# Substitutions at a nanobody's interface with ribosomal protein L7ae

The starting design is a nanobody that lies against helices of the 50S ribosomal protein L7ae, using its CDR2 and CDR3 loops and part of its framework. None of these binders has been made or assayed, so structures and binding effects alike are predictions.

Target sequence: MKNNEEKIYSFLGLAMRAGKIVSGDDSTLLELRRGNIKLVIIADDASDNTKKLFKDKSSFRNIPYVNFSTKLQLGLSLGKAPRAVLGIKDQGFSDKIMELINSMNK

Starting nanobody, numbered sequentially rather than by an antibody scheme: EVQLLESGGGEVQPGGSLRLSCAASGFTLSSYAMSWYRQAPGKQREWVSVIWPDGDTFYAESVKGRFTISRDNAKNTLYLQMSSLRAEDTAVYYCVRDTLKYRGGLYYPFEYWGQGTLVTVKP

A model of the two together, with the target as the first chain:
Amino acid sequence: MKNNEEKIYSFLGLAMRAGKIVSGDDSTLLELRRGNIKLVIIADDASDNTKKLFKDKSSFRNIPYVNFSTKLQLGLSLGKAPRAVLGIKDQGFSDKIMELINSMNK
Amino acid sequence: EVQLLESGGGEVQPGGSLRLSCAASGFTLSSYAMSWYRQAPGKQREWVSVIWPDGDTFYAESVKGRFTISRDNAKNTLYLQMSSLRAEDTAVYYCVRDTLKYRGGLYYPFEYWGQGTLVTVKP
């Protein structure tokens, strides 16, 4: 259980250092519109407006999205201030993150 | 004291193979996520591969199917077996302890880098 969560945060750090993550509402929305996002991660404690915006924009583009973690933890995993939204720009990282998140959930 | 000492770099022809080694000391290698990164001249560092304590592995798309990360726990040594090498694989390769520290309910990035070993694939 915790091993999968720890592995997800490890992957986020790796993906950030590999240049495969964009974070923050404006930057993520821009890259989503450009077609560069393979997965959107929305913090569980993001505002309802943020959740709706990114759910709608991702759904419109057939881009998967998930609610996961907190703004504080997501930001920390990237070496940044709290982040309500992340965009994963690489299919391989996206697939593995989704696998790990799904194995934590039913 | 944590130390990571890479070796095995050198010159190779396209299509050739090399095996990189990273001798670790000051910690048990198999208890941590261990990665390889590389940096070509004038370019940003790029992640290559990772192996986790449970033995799970993951690869950058550019090297998948050509590179294999592994470890020998008895020797406390990380390996990168590189095959079907291309000119674009030319870089300094770094061994990294690429893991997290859990404190106060949060996971913090906690990485340690080796000095690197040069791989040159001739054009």

The binder's W47, V50, W52 and F58 cover a hydrophobic patch formed by target F11, L14 and F93. Nearby, binder D54 and D56 form salt bridges with target K7, and D56 also reaches target K96. In CDR3, L100 rests on target E6, Y9 and S10, while L106, Y107 and Y108 gather around target L72, Q73 and L76. The binder's Y37, D98 and E111 converge on target R17. Each design below is compared with the reference, meaning the best design so far.

## CDR3 and the helix around target S10

Binder D98 pairs with target R17, and binder L100 lies on target E6, Y9 and S10. What follows from D98->T together with L100->M?

The pair is predicted to boost binding and becomes the reference. M100 keeps the leucine's partners, while T98 trades the salt bridge for contact with target S10. Elsewhere, binder W47 gains target A18, binder W52 gains target K96 and L100, and both bridges to target K7 disappear. Better packing may outweigh the lost charge pairs, though neither substitution can be credited alone.

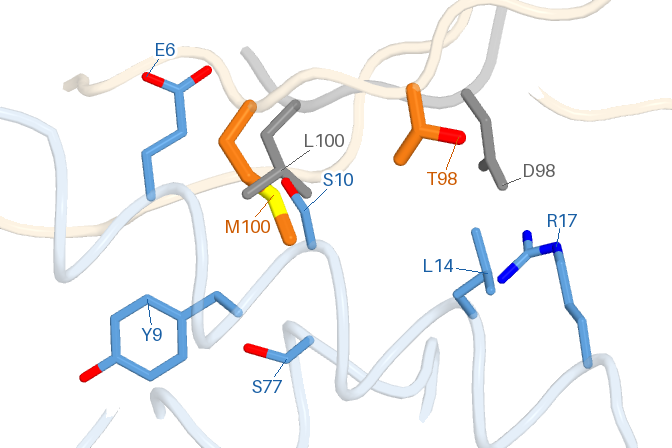
D98->T and L100->M near target E6, Y9, S10 and R17, with old side chains gray, new ones orange and target residues blue. Only one of the repeated predictions is pictured each time, with dashes for its possible hydrogen bonds; a bond that most other predictions lack is treated as absent in the text.

Binder W52 now touches target K7, S10, F11, K96 and L100. In CDR3, M100 meets target E6, Y9 and S10, P109 rests on target L76, and E111 pairs with target R17. How does a design with W52->F, M100->L, P109->N and E111->D fare?

It gives a predicted loss and is set aside. The pose shifts, with N109 hydrogen bonding to the backbone of target Y9 and S77 and D111 keeping the salt bridge. F52 no longer reaches target K96 or L100, and the new leucine misses target S10. Reduced packing could be responsible, but the shift makes individual effects hard to separate.

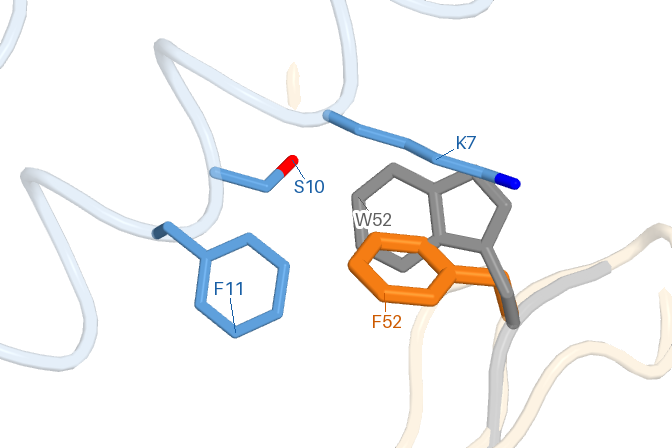
W52->F beside target K7, S10 and F11, with the old binder laid onto the new pose.

Binder T99 only grazes target E6 and S10. Does T99->S, which removes a methyl group, matter?

It is predicted to be advantageous, and S99 joins the reference. Serine grazes the same residues, so the contacts do not explain the gain.

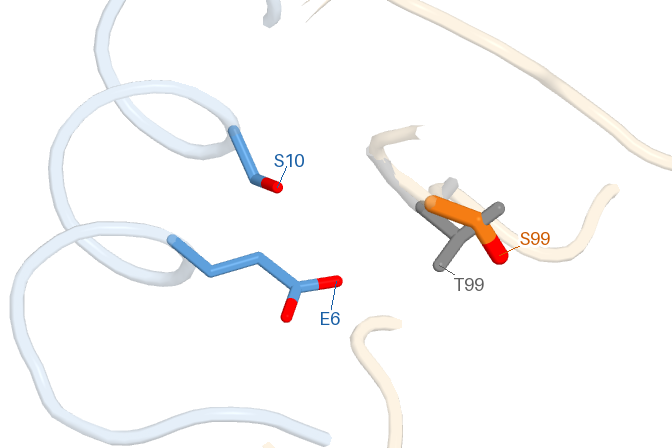
T99->S beside target E6 and S10.

## CDR1 and the margins of CDR3

Binder A33, in CDR1, makes only glancing contact with target M1 and L14. What does A33->L do?

It is predicted to diminish binding, so alanine stays. L33 reaches target S10 and F11, but binder W52 loses its contact with S10. The two bulky side chains may compete for the same stretch of helix.

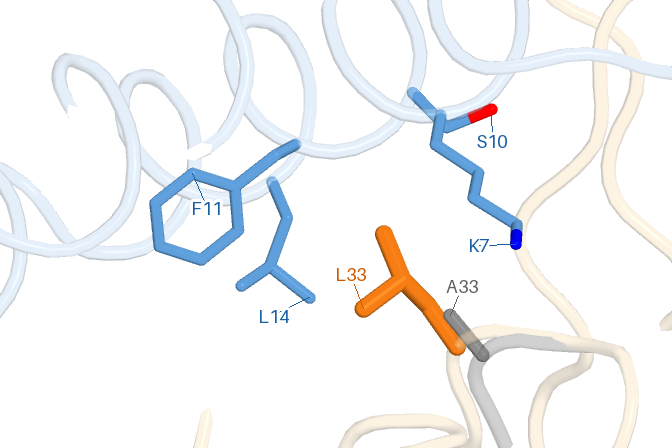
A33->L among target K7, S10, F11 and L14.

Binder K101 has no lasting partner on the target. What if K101->I accompanies A33->L, again replacing the lightly engaged alanine?

The result is a predicted loss, and neither substitution is kept. I101 finds no partner either, and L33 touches target S10 while binder W52 again loses it, consistent with crowding.

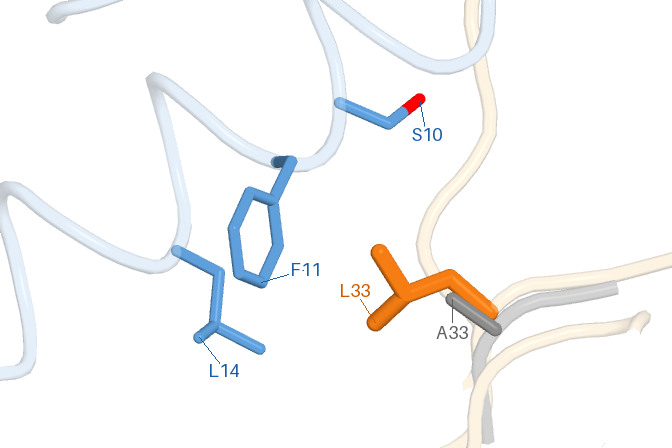
A33->L beside target S10, F11 and L14.

Binder P109 leans on target L76. How does P109->N behave by itself?

It is predicted to be severely damaging, and the reference stands. N109 gives up L76 and merely brushes target R17. Binder W52 also loses target K96 and L100, and binder D54 switches from target K96 to K7. Proline restricts the backbone, so in this background it may help set how the nanobody sits.

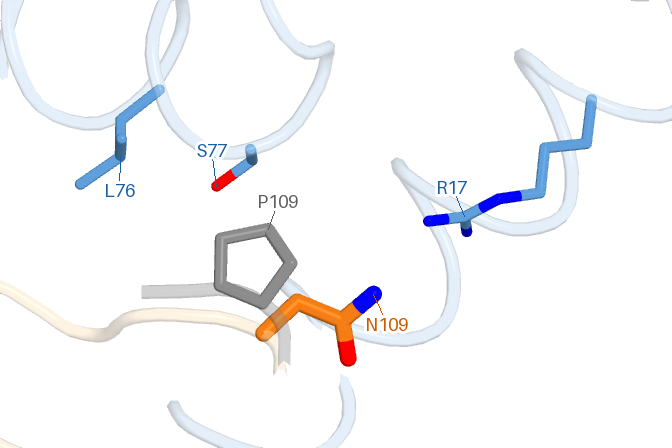
P109->N with target R17, L76 and S77.

## The target F11 patch and the surrounding loops

Binder W52 spreads across target K7, S10, F11, L14, K96 and L100. What is the effect of W52->V?

The substitution is predicted to be tolerated, with binding about level, and the reference keeps tryptophan. V52 touches only target F11. The large ring may contribute less than its reach suggests, or carry a cost that offsets its packing.

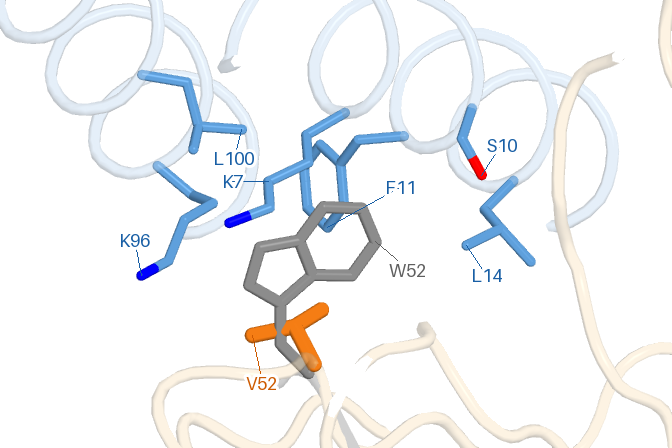
W52->V amid target K7, S10, F11, L14, K96 and L100.

Binder S31 brushes target M1, and D54 pairs with target K96 near the like-charged E99. Binder M100 covers target E6, Y9 and S10, and L106 covers target L72, Q73 and L76. What comes of combining S31->M, D54->Q, M100->K and L106->N?

A large predicted loss rules this design out. It cannot be placed reliably on the target, so its contacts are unknown. Removing an acid while making two hydrophobic contact residues polar is a plausible cause.

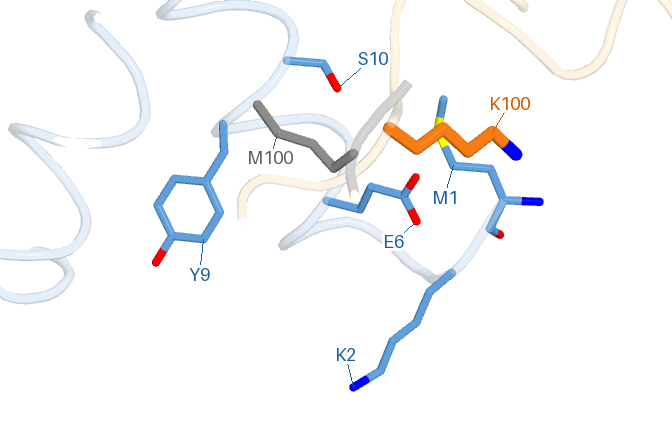
M100->K near target E6, Y9 and S10, with the variant laid onto the earlier design's pose.

What happens with K101->I alone, given that this binder lysine makes no steady contact?

It is predicted to diminish binding sharply, so lysine remains. I101 also lacks a partner, yet binder W52 loses target K96 and L100, and binder D54 moves from target K96 to K7. Local contacts offer no explanation, though an indirect effect on loop shape is possible.

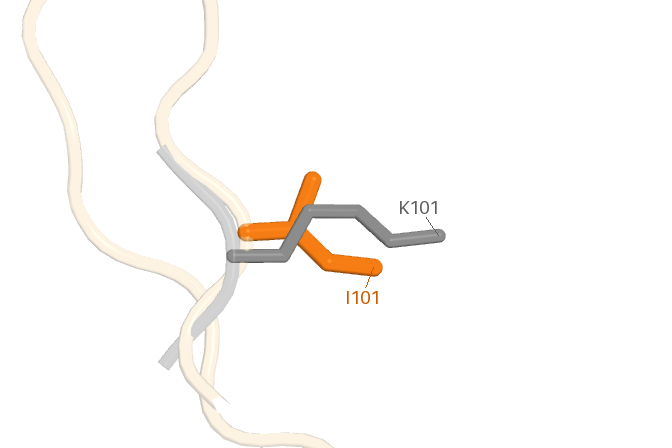
K101->I, with no target residue close enough to be drawn.

In the reference, binder A33 skims target M1 and L14, W52 spreads over target F11 and its surroundings, P109 meets target L76, and E111 now lacks a steady partner. How do A33->L, W52->V, P109->N and E111->D work together?

They yield a predicted gain, and all four enter the reference. L33 lies on target S10 and F11, with V52 also on F11. Target R17 gains a salt bridge from D111 and a hydrogen bond from binder Y37, while N109 only grazes it. Separately, L33 and N109 give predicted losses and V52 is neutral, so context appears to matter. Valine probably leaves room for leucine, and the R17 contacts may help, although no design isolates D111.

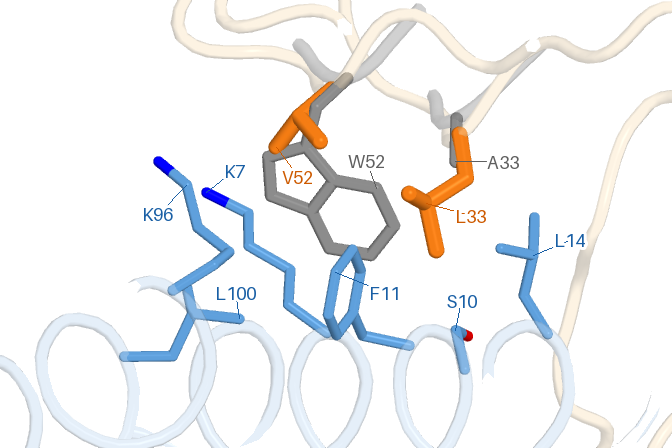
W52->V and A33->L among target K7, S10, F11, L14, K96 and L100.

Binder L33 now sits on target S10 and F11, V50 on target L14, and L106 on target L72, Q73 and L76, while S99 brushes target S10. What do L33->W, V50->M, S99->T and L106->I bring?

The set is predicted to be highly damaging and is dropped. W33 reaches target K7, F11 and L100, M50 adds target F11, T99 skims target E6, and I106 loses target Q73. The larger side chains may overfill the space around F11, and undoing the earlier serine substitution may also cost something.

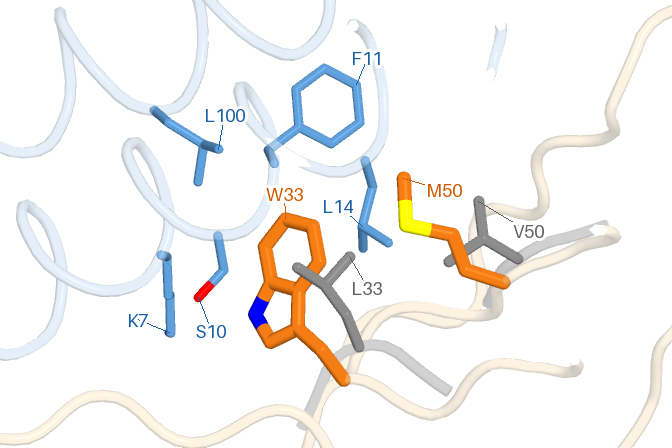
L33->W and V50->M near target K7, S10, F11, L14 and L100.

## CDR3 across target Y9 and L76

Binder M100 extends over target E6, Y9 and S10. What does M100->L change?

Predicted binding is essentially unchanged, and methionine stays. Leucine retains only target E6, while binder Y37 adds packing against target R17. Methionine's wider reach seems dispensable here.

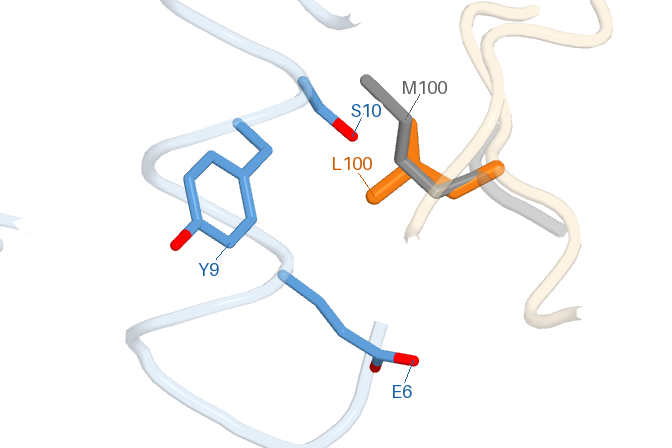
M100->L beside target E6, Y9 and S10.

Binder L33 contacts target S10 and F11, and D56 pairs with target K96. Binder Y107 lies against target E5, E6, Y9 and Q73, with hydrogen bonds to Q73 and the K2 backbone, while binder Y108 meets target L76. What results from L33->D, D56->N, Y107->I and Y108->L?

The predicted loss is large, leaving the reference in place. No dependable pose emerges from which to read contacts. Placing a charge by a hydrophobic patch, neutralizing a lysine's partner and removing two aromatic rings could each contribute.

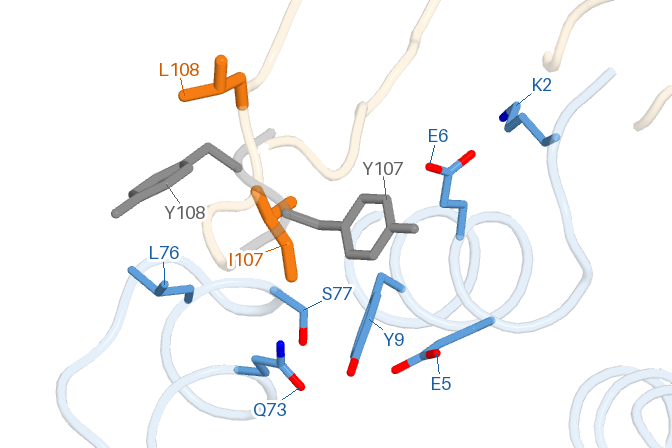
Y107->I and Y108->L with target K2, E5, E6, Y9, Q73 and L76.

Binder L106 nestles against target L72, Q73 and L76. How does L106->Y compare?

It is predicted to be tolerated without a clear gain and is not carried forward. Tyrosine covers the same residues, and target R17 picks up packing from binder Y37 and a hydrogen bond from binder N109. The site appears to accept either an aliphatic or an aromatic surface.

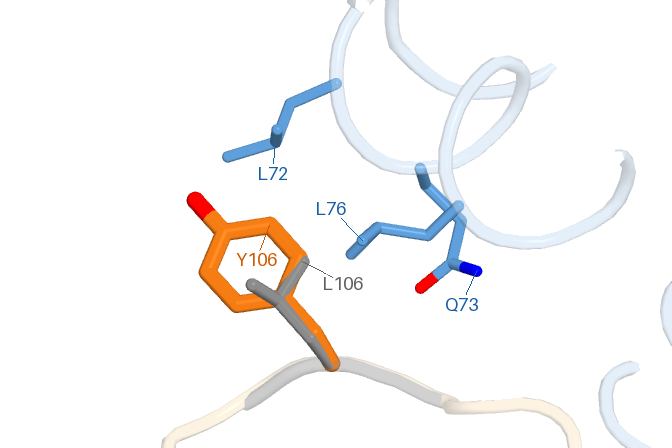
L106->Y against target L72, Q73 and L76.

Binder T98 touches target S10. What about T98->L?

The predicted effect is neutral, so threonine is retained. L98 contacts target L14 instead, while binder M100 loses target S10 and gains a backbone hydrogen bond to target E6. These exchanges may roughly cancel.

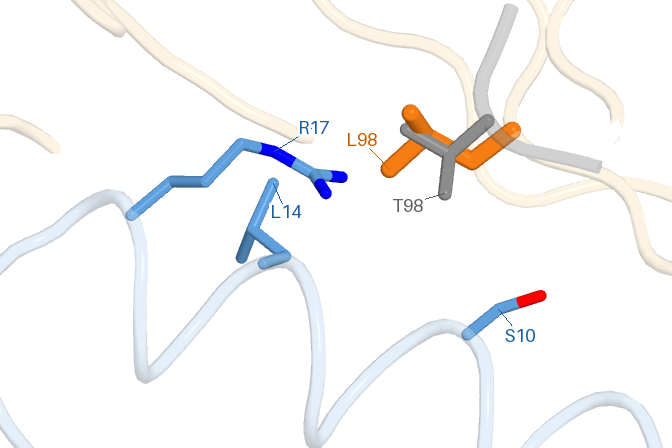
T98->L near target S10, L14 and R17.

## CDR2 and the target lysines

Binder V52 rests on target F11, and binder D56 pairs with target K96 close to E99. What is expected from V52->Y with D56->N?

Together they are predicted to diminish binding greatly, and neither is adopted. Y52 reaches target F11 and K96, but N56 has no lasting contact, and binder W47 loses target L14. The missing salt bridge, the added bulk or both may be responsible.

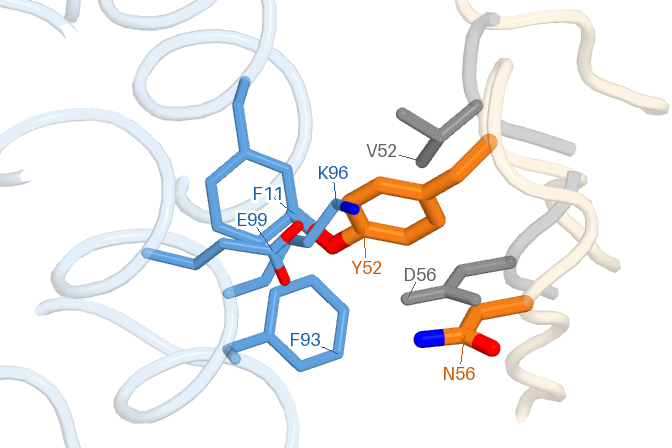
V52->Y and D56->N with target F11, F93, K96 and E99.

Binder V52 touches target F11 alone. What happens when V52->W restores the starting residue?

This brings a large predicted loss, and valine stays. W52 contacts target K7, F11 and K96, while binder L33 loses F11. Both CDR2 aspartates pair with target K7, and D54 lets go of target K96. Tryptophan and valine are about equal in the earlier background containing A33, which suggests that the ring competes with L33, although binder positions 109 and 111 also differ.

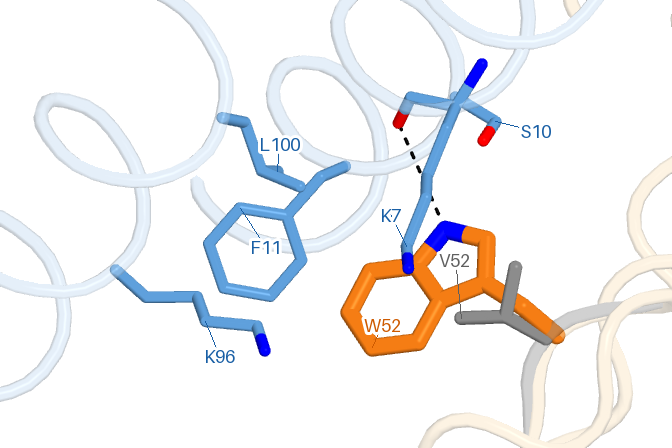
V52->W near target K7, S10, F11, K96 and L100, with the old binder laid onto the new pose.

## The whole interface

The best design carries A33->L, W52->V, D98->T, T99->S, L100->M, P109->N and E111->D. It shows a large predicted gain over the start, and its interface is modelled with confidence.

Its sequence: EVQLLESGGGEVQPGGSLRLSCAASGFTLSSYLMSWYRQAPGKQREWVSVIVPDGDTFYAESVKGRFTISRDNAKNTLYLQMSSLRAEDTAVYYCVRTSMKYRGGLYYNFDYWGQGTLVTVKP

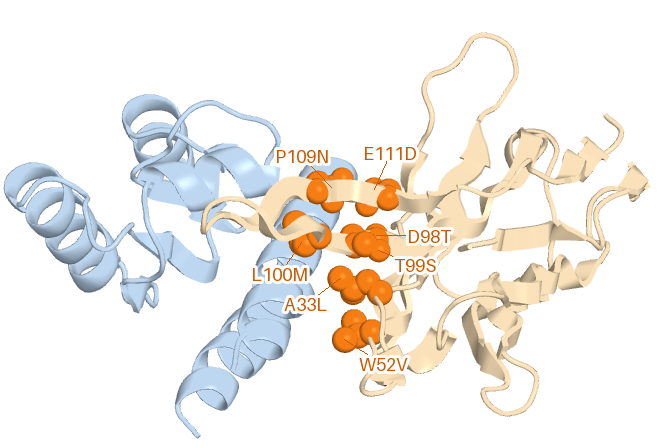
The final complex, with the target pale blue, the binder pale orange and side chains that differ from the start as orange spheres.

The predictions favor hydrophobic cover of target F11, L14 and F93, supplied by binder W47 and F58 alongside the smaller L33, V50 and V52. They favor acidic partners at the edges, with binder D54 and D56 facing target K96 and binder D111 joining Y37 at target R17. In CDR3, the preferred design keeps S99, K101 and the aromatic Y107 and Y108. There is room for threonine or leucine at 98, methionine or leucine at 100, and leucine or tyrosine at 106.

The predictions discourage a large ring at binder position 52 alongside L33, isoleucine at 101, N109 introduced alone, and combinations that make hydrophobic contact residues polar. Above all, they favor choosing neighbouring side chains to fit together, since a residue that touches more of the target can still lower predicted binding.